The target is the WGR domain-containing protein from Agaricales, possibly just one domain of it.

Target sequence: MSSTKRSTKSGPKSRYQIIKDGWGSRTNFQYSYGLKMTPEDIEEGNRILEAFEEQEKLEWEEANKNK

Starting binder, a nanobody numbered straight along the chain: QVQLVESGGGLVQAGGSLRLSCAASGRHFHAIMKGWFRQAPGKEREIVGAIRLYLDERYYADSVRGRVTISRDYAQNTVYLQMNSLKPEDTAVYYCAAARRRSGDGSYFEGSVDYWGQGTQVTVSS

Computed backbone of the complex, before any changes:
């Protein structure tokens, strides 16, 4: 018997997956917003990623809302 | 495709208040800055104020400082301009603006704007 999961989501995308899917690397993510890899700009980048993570969570919850 | 939509404009008496809203359409719209500009008849468009969305840092032009406040609603991806103590000289079309990246010089928001709204009229009667 196959135990392979069929196209189900195990949860919302992680920060790593968001970055990899959208930009490939943290450096590319930063540069797309005109941000550098300095501590201050990394903090701004983290705040942007938090917004992406919240959006992913909401989209995952909506997709799994059916009762 | 990103579209900015302003609302909340209208006619108000001097001394009154208005709250303008700017909503962004489009999935994953990720501006790093948003702000408000205005253009009165016969005048050049001027900045009213701006916000660095993710650092929550705000700038206001001297002509409106102390009378306006920019705020945001994270859940709805909406930015607001609260205007108080309105004067007839505040009469203008107000535009929402957004930038996806900081410019090469890093300091001048108008030069960085990627998206403009259509504008909403604010008229302040005496």
């Amino acid at each position: 018997m196959s135990s392979t999961k069929r196209s189900t989501k195990s949860g919302p995308k992680s920060r790593y997956q968001i970055i990899k899917d959208g930009w490939g690397s943290r450096t590319n993510f930063q540069y797309s917003y005109g941000l550098k890899m300095t501590p201050e700009d990394i903090e701004e980048g983290n705040r942007i990623l938090e917004a992406f993570e919240e959006q992913e969570k909401l989209e995952w919850e909506e997709a799994n809302k059916n009762k | 495709q990103v579209q900015l939509v302003e609302s909340g404009g209208g006619l108000v008496q001097a001394g009154g208040s208005l709250r303008l809203s700017c909503a962004a359409s489009g999935r994953h719209f990720h501006a790093i800055m948003k702000g408000w500009f205005r253009q009165a008849p016969g005048k050049e468009r001027e900045i009213v104020g701006a916000i660095r969305l993710y650092l929550d840092e705000r700038y206001y032009a001297d002509s409106v400082r102390g009378r306006v406040t920019i705020s945001r609603d994270y859940a709805q991806n909406t930015v607001y301009l609260q205007m108080n103590s309105l004067k007839p000289e505040d009469t203008a079309v107000y535009y929402c603006a957004a930038a996806r990246r900081r410019s090469g010089d890093g300091s001048y928001f108008e030069g960085s704007v990627d998206y403009w709204g259509q504008g909403t009229q604010v008229t302040v009667s005496s």

Everything said here about structure and binding comes from computer models, and no experiment has checked any of it.

What happens if the binder's His28 to Thr, Arg52 to Gly and Arg100 to Gly are made together, one replacement in each of the three CDR loops? Predicted affinity is far lower, so the starting design remains the best design so far. Arg52, in CDR2, forms a salt bridge with the target's Glu44, while His28 only brushes Gln55 and Arg100 lightly touches Ser32 and Tyr33. With all three changed, the model no longer finds a dependable placement. A likely contributor is the loss of Arg52's positive charge, which glycine cannot supply, but the three replacements are not separated.

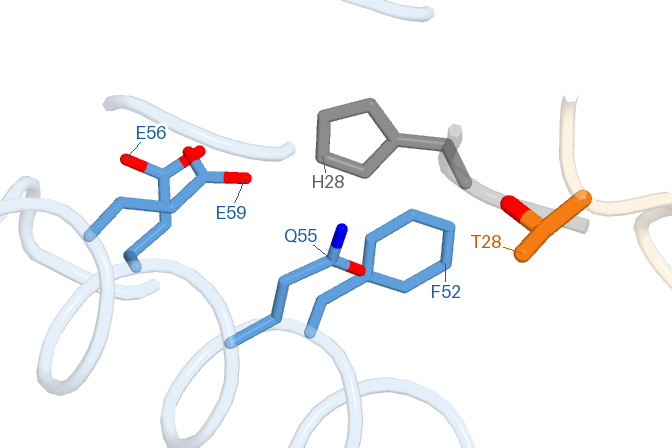
His28 to Thr in the binder, with the old side chain in gray, the new one in orange and target residues Phe52, Gln55, Glu56 and Glu59 in blue. Only one of the repeated predictions is pictured each time, with dashes for its possible hydrogen bonds; only those that persist from model to model count as bonds in the text.

Can CDR2 take Tyr54 to His while CDR3 takes Arg102 to Lys? Predicted affinity is lower, and neither replacement is kept. Tyr54 lies against the target's Arg47, Ile48 and Ala51. Arg102 pairs backbone to backbone with Tyr33 and forms salt bridges with Asp41 and Glu44. Lysine keeps the positive charge, yet the pose becomes uncertain. Perhaps the smaller, more polar histidine fills Tyr54's place less well, though the pair cannot be untangled.

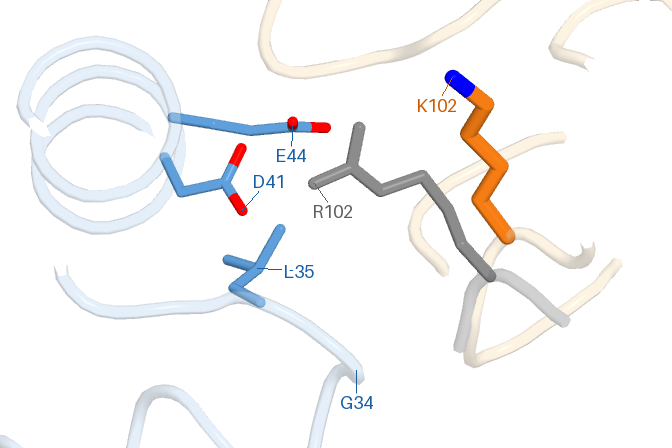
Arg102 to Lys in the binder, shown with target residues Gly34, Leu35, Asp41 and Glu44.

How about His30 to Ile and Ile32 to Phe in CDR1, joined by Arg102 to Asn in CDR3? Predicted affinity is far lower, and the best design so far is unchanged. His30 rests on Tyr33 and Phe52 of the target, and Ile32 on Tyr33, Leu35 and Glu44. None of these contacts can be relied on in the new model. Asparagine has no charge to offer Asp41 and Glu44, which probably hurts, but the CDR1 replacements may share the blame.

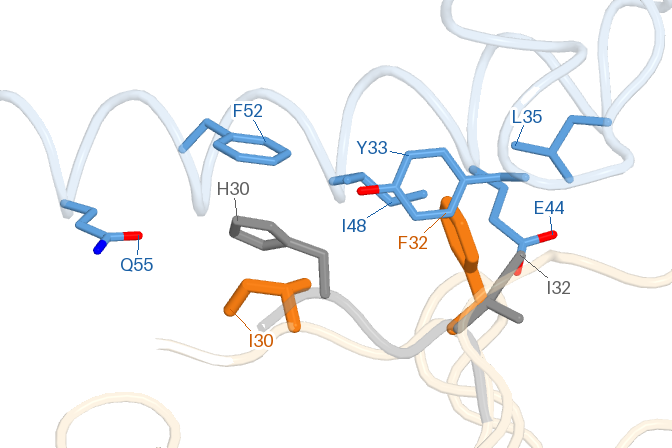
Ile32 to Phe and His30 to Ile in the binder, near target residues Tyr33, Leu35, Glu44, Ile48, Phe52 and Gln55.

Would the binder gain from Arg27 to Tyr in CDR1 with Tyr54 to Lys and Leu55 to Ser in CDR2? Predicted affinity is far lower, and all three replacements are dropped. Arg27 has only a light contact with Gln55, but Tyr54 covers Arg47, Ile48 and Ala51, and its neighbor Leu55 sits against Glu44. The modelled interface loses its definition. One plausible reason is that Lys54 brings a positive charge close to the target's Arg47, where like charges repel.

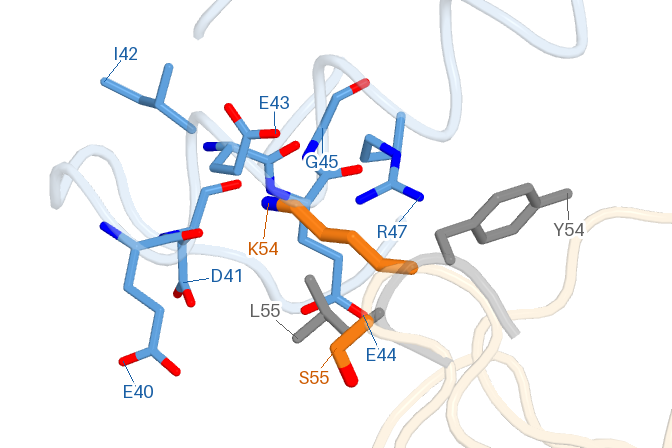
Tyr54 to Lys and Leu55 to Ser in the binder, with target residues from Glu40 to Gly45 and Arg47.

In CDR3, what do Arg100 to Leu and Arg101 to Gln do? Predicted affinity is about the same, and the best design so far carries on without them. Gln101 still hydrogen-bonds to the backbone of the target's Ser32, as Arg101 did, and it touches Ser32 as well as Tyr33. Leu100 keeps the same slight contacts as Arg100. Elsewhere, His30 loses its packing on Tyr33. The result suggests that a polar side chain at 101 can do much of arginine's work without the charge.

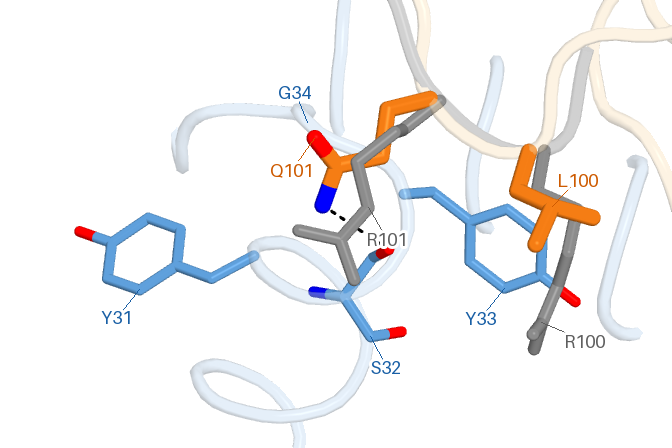
Arg101 to Gln and Arg100 to Leu in the binder, beside target residues Tyr31, Ser32, Tyr33 and Gly34.

Does CDR1 accept His30 to Val together with Ile32 to Trp? Predicted affinity is far lower, so both original residues stay. His30 and Ile32 both meet Tyr33, with His30 also reaching Phe52 and Ile32 reaching Leu35 and Glu44. After the step, no trustworthy arrangement remains. Tryptophan is much larger than isoleucine and may not fit the space, though the change at 30 could matter too.

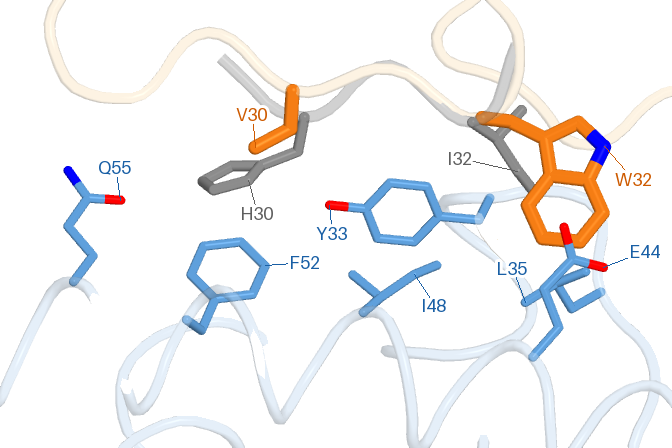
Ile32 to Trp and His30 to Val in the binder, around target residues Tyr33, Leu35, Glu44, Ile48, Phe52 and Gln55.

What if His28 to Ile in CDR1 is combined with Tyr54 to Arg and Leu55 to Arg in CDR2? Predicted affinity is far lower, and nothing is carried forward. Tyr54's packing on Arg47, Ile48 and Ala51 and Leu55's on Glu44 can no longer be placed with confidence. Arg55 might have been drawn to Glu44, but Arg54 faces the target's own Arg47, so charge repulsion there is a reasonable suspect.

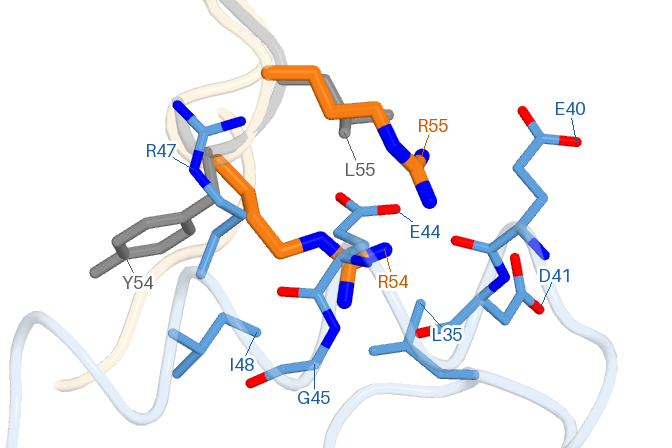
Tyr54 to Arg and Leu55 to Arg in the binder, with target residues Leu35, Glu40, Asp41, Glu44, Gly45, Arg47 and Ile48.

Is there room for Ile32 to Phe, Tyr54 to Phe and Arg102 to Gln, one in each CDR? Predicted affinity is far lower, and the best design so far holds its place. Phe54 is close to tyrosine in size and remains aromatic, so it is not the obvious culprit. Gln102, being neutral, cannot form Arg102's salt bridges with Asp41 and Glu44, which may weigh more. Phe32 also replaces a residue that touches Tyr33, Leu35 and Glu44, and the model loses a clear pose.

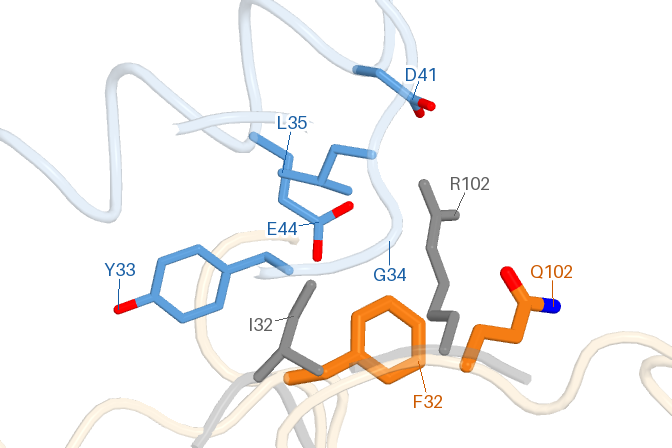
Arg102 to Gln and Ile32 to Phe in the binder, near target residues Tyr33, Gly34, Leu35, Asp41 and Glu44.

Could His30 to Met and Tyr54 to Asp work as a pair? Predicted affinity is lower, and the pair is set aside. Met30 takes over from a histidine that packs on Tyr33 and Phe52, and Asp54 from the tyrosine on Arg47, Ile48 and Ala51. Asp54's charge is opposite to Arg47's, but the interface still becomes uncertain. Aspartate is probably too small and polar to replace the tyrosine's broad contact.

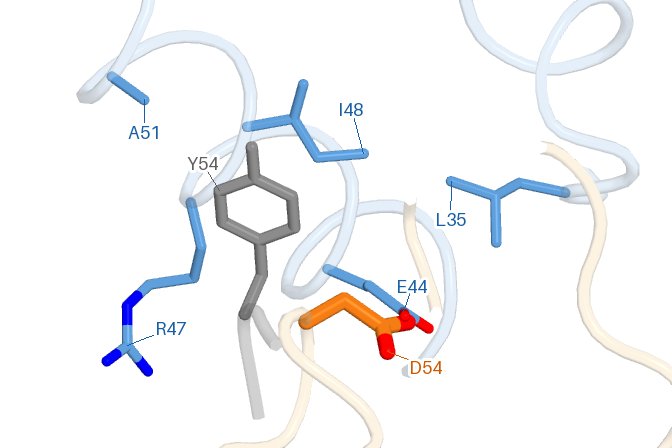
Tyr54 to Asp in the binder, with target residues Leu35, Glu44, Arg47, Ile48 and Ala51.

And if His30 becomes Leu while Tyr54 becomes Gly? Predicted affinity is lower, and the step is not adopted, although this time the pose is clear. Leu30 moves its packing to Ile48, Ala51 and Phe52. Three contacts appear elsewhere: Arg27 with Glu59 as a salt bridge, Tyr74 against Ala51, and Arg102 to the backbone of Gly34. Gly54, however, has no side chain and only grazes Glu44 and Arg47. That loss may outweigh the gains.

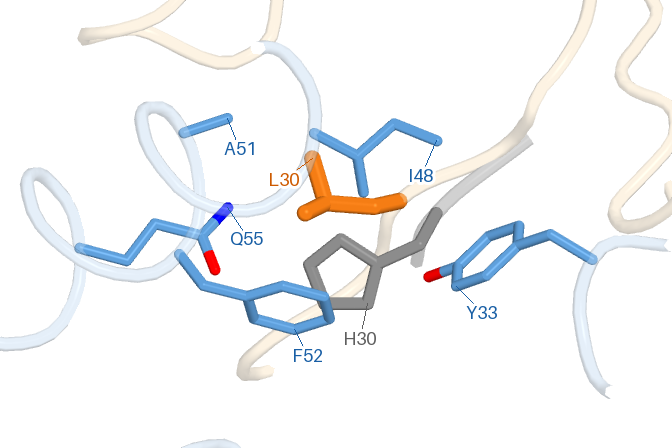
His30 to Leu in the binder, beside target residues Tyr33, Ile48, Ala51, Phe52 and Gln55.

What do Tyr54 to Trp and Leu55 to Ile in CDR2 do alongside Gly104 to Glu in CDR3? Predicted affinity is higher, and all three replacements join the best design so far. Trp54 packs on the same Arg47, Ile48 and Ala51, and Ile55 stays on Glu44. Residue 104 has no steady target contact before or after. Arg27 gains a salt bridge with Glu59, while His30 gains a backbone hydrogen bond to Tyr33 and packing on Ala51 but loses its packing on Tyr33. Tryptophan's larger aromatic surface may help, though the three are not tested apart.

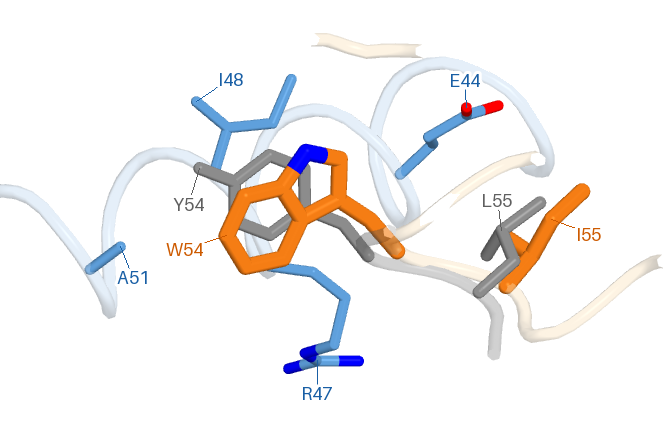
Tyr54 to Trp and Leu55 to Ile in the binder, with target residues Glu44, Arg47, Ile48 and Ala51.

Starting from there, how do His28 to Thr, Ile32 to Leu and Trp54 to Arg fare? Predicted affinity is far lower, and the best design so far keeps its residues. His28 now hydrogen-bonds to Gln55, Ile32 still packs on Tyr33, Leu35 and Glu44, and Trp54 covers Arg47, Ile48 and Ala51. All of this becomes unreliable in the model. Again, an arginine at 54 probably suits the neighborhood of Arg47 poorly, but it does not act alone.

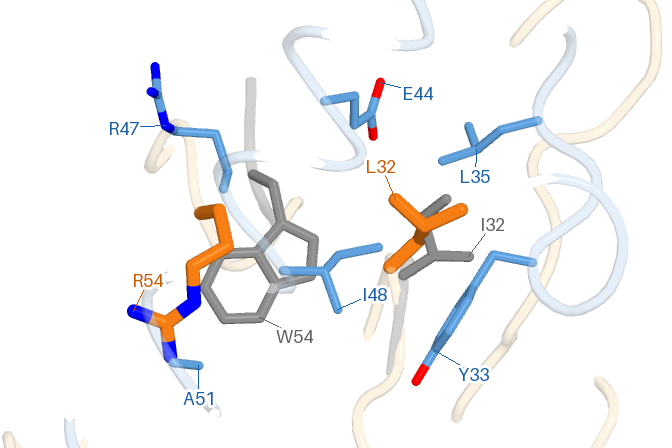
Trp54 to Arg and Ile32 to Leu in the binder, with target residues Tyr33, Leu35, Glu44, Arg47, Ile48 and Ala51.

What follows from His28 to Ile, Arg52 to Thr and Arg100 to Lys? Predicted affinity is far lower, and all three are rejected. Isoleucine's side chain cannot form a hydrogen bond with Gln55, and neutral threonine cannot keep Arg52's salt bridge with Glu44. Lys100 retains its charge at a spot that only lightly meets Ser32 and Tyr33. Losing the charge at 52 is a likely cause, though not an isolated one.

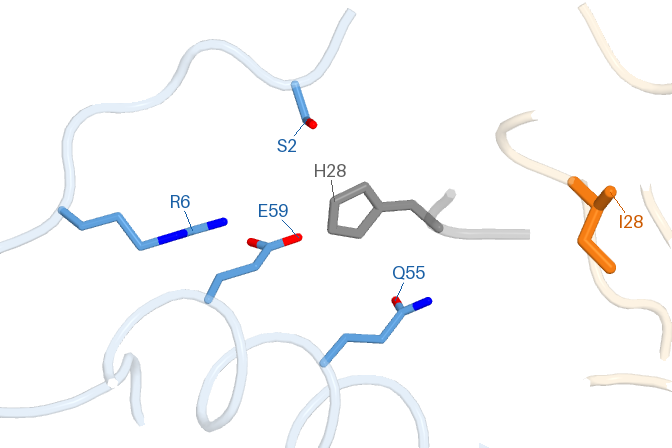
His28 to Ile in the binder, near target residues Ser2, Arg6, Gln55 and Glu59.

Next come Phe29 to Leu in CDR1 and Glu57 to Gly in CDR2: what do they bring? Predicted affinity is higher, and both replacements are carried forward. Phe29 has no steady contact with the target, whereas Leu29 packs on Ala51 and Phe52 and makes a backbone hydrogen bond to Tyr33. His30 gives up a hydrogen bond to Gln55. Residue 57 touches nothing steadily in either version. Leu29's new greasy contacts offer a natural explanation, but a contribution from Gly57 cannot be excluded.

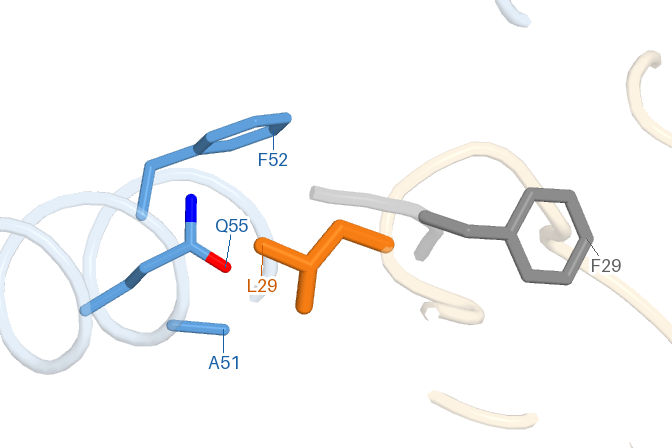
Phe29 to Leu in the binder, with target residues Ala51, Phe52 and Gln55.

Would branched side chains serve CDR1 better, with Leu29 to Ile and Ile32 to Val? Predicted affinity is lower, and the best design so far stays put. Ile29 keeps the backbone hydrogen bond to Tyr33 and the packing on Phe52, but not that on Ala51. Val32 holds on to Tyr33 and loses Leu35 and Glu44. Valine is smaller than isoleucine, which probably explains its shorter reach.

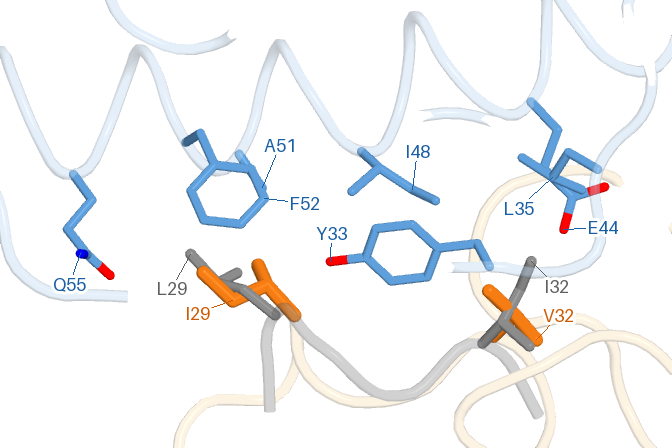
Ile32 to Val and Leu29 to Ile in the binder, around target residues Tyr33, Leu35, Glu44, Ile48, Ala51, Phe52 and Gln55.

What does Arg102 to Val do when made alone? Predicted affinity is far lower, and Arg102 remains. Here the effect belongs to a single replacement. Valine has no charge for Asp41 and Glu44, so both salt bridges become impossible, and the model finds no secure placement even for the backbone pairing with Tyr33. The lost charge is the likeliest reason.

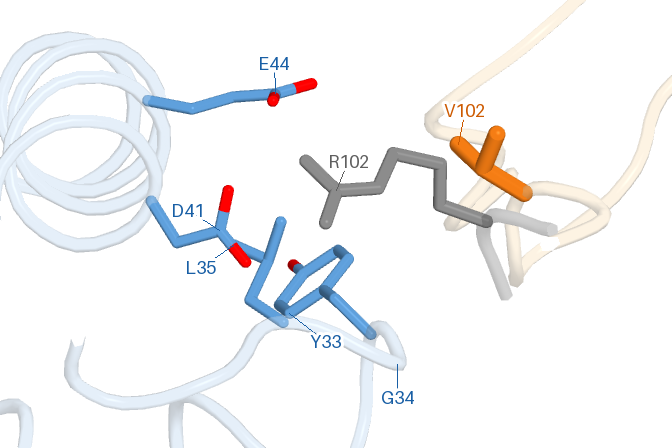
Arg102 to Val in the binder, with target residues Tyr33, Gly34, Leu35, Asp41 and Glu44.

Does Ala31 to Leu, also made alone, matter in CDR1? Predicted affinity is higher, and Leu31 enters the best design so far. The contacts do not explain why: both alanine and leucine only skim the target's Tyr33, and no other contact is seen to change.

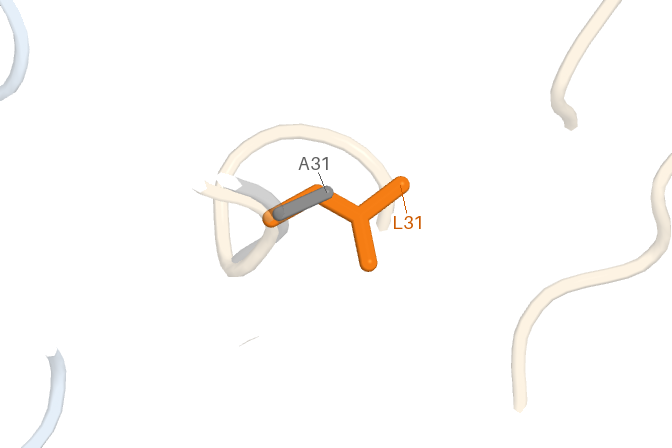
Ala31 to Leu in the binder, with no target residue close enough to be drawn.

The best design overall is therefore the one with Leu29, Leu31, Trp54, Ile55, Gly57 and Glu104, and its predicted affinity is far higher than the starting design's.

Final binder sequence: QVQLVESGGGLVQAGGSLRLSCAASGRHLHLIMKGWFRQAPGKEREIVGAIRLWIDGRYYADSVRGRVTISRDYAQNTVYLQMNSLKPEDTAVYYCAAARRRSEDGSYFEGSVDYWGQGTQVTVSS

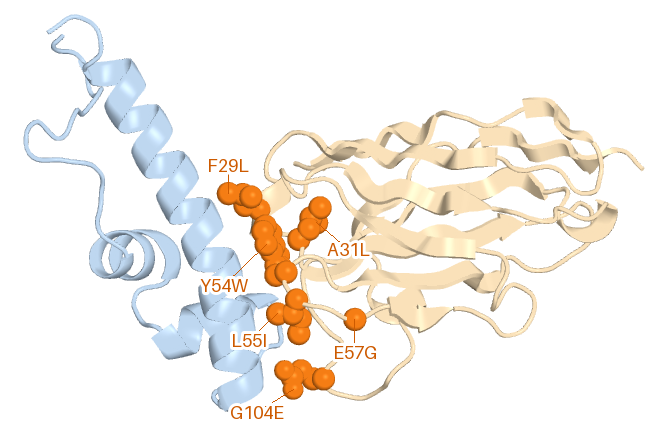
The whole final complex, with the target in pale blue, the binder in pale orange and the side chains that differ from the start as orange spheres.

What does this target want from a binder? The predictions favor arginine at 102 most clearly, facing Asp41 and Glu44. Valine alone is costly there, and lysine, asparagine and glutamine all appear in steps that lose affinity. Arg52, the other partner of Glu44, also looks worth keeping, though glycine and threonine were tried only in company.

At 54, a large aromatic side chain suits the patch formed by Arg47, Ile48 and Ala51, with tryptophan in the best design. Small or charged residues there are best avoided, particularly lysine and arginine beside Arg47. At 55, isoleucine or leucine fits against Glu44, while serine and arginine appear only in losing combinations.

In CDR1, the predictions favor leucine at 29, near Ala51 and Phe52, and isoleucine at 32, against Tyr33 and Leu35. Larger and smaller replacements at 32 all come with losses, as do all those tried at His28 and His30, but never in isolation. Leucine at 31 helps for reasons the contacts leave open. Position 101 is more forgiving: arginine or glutamine can reach the target's backbone there.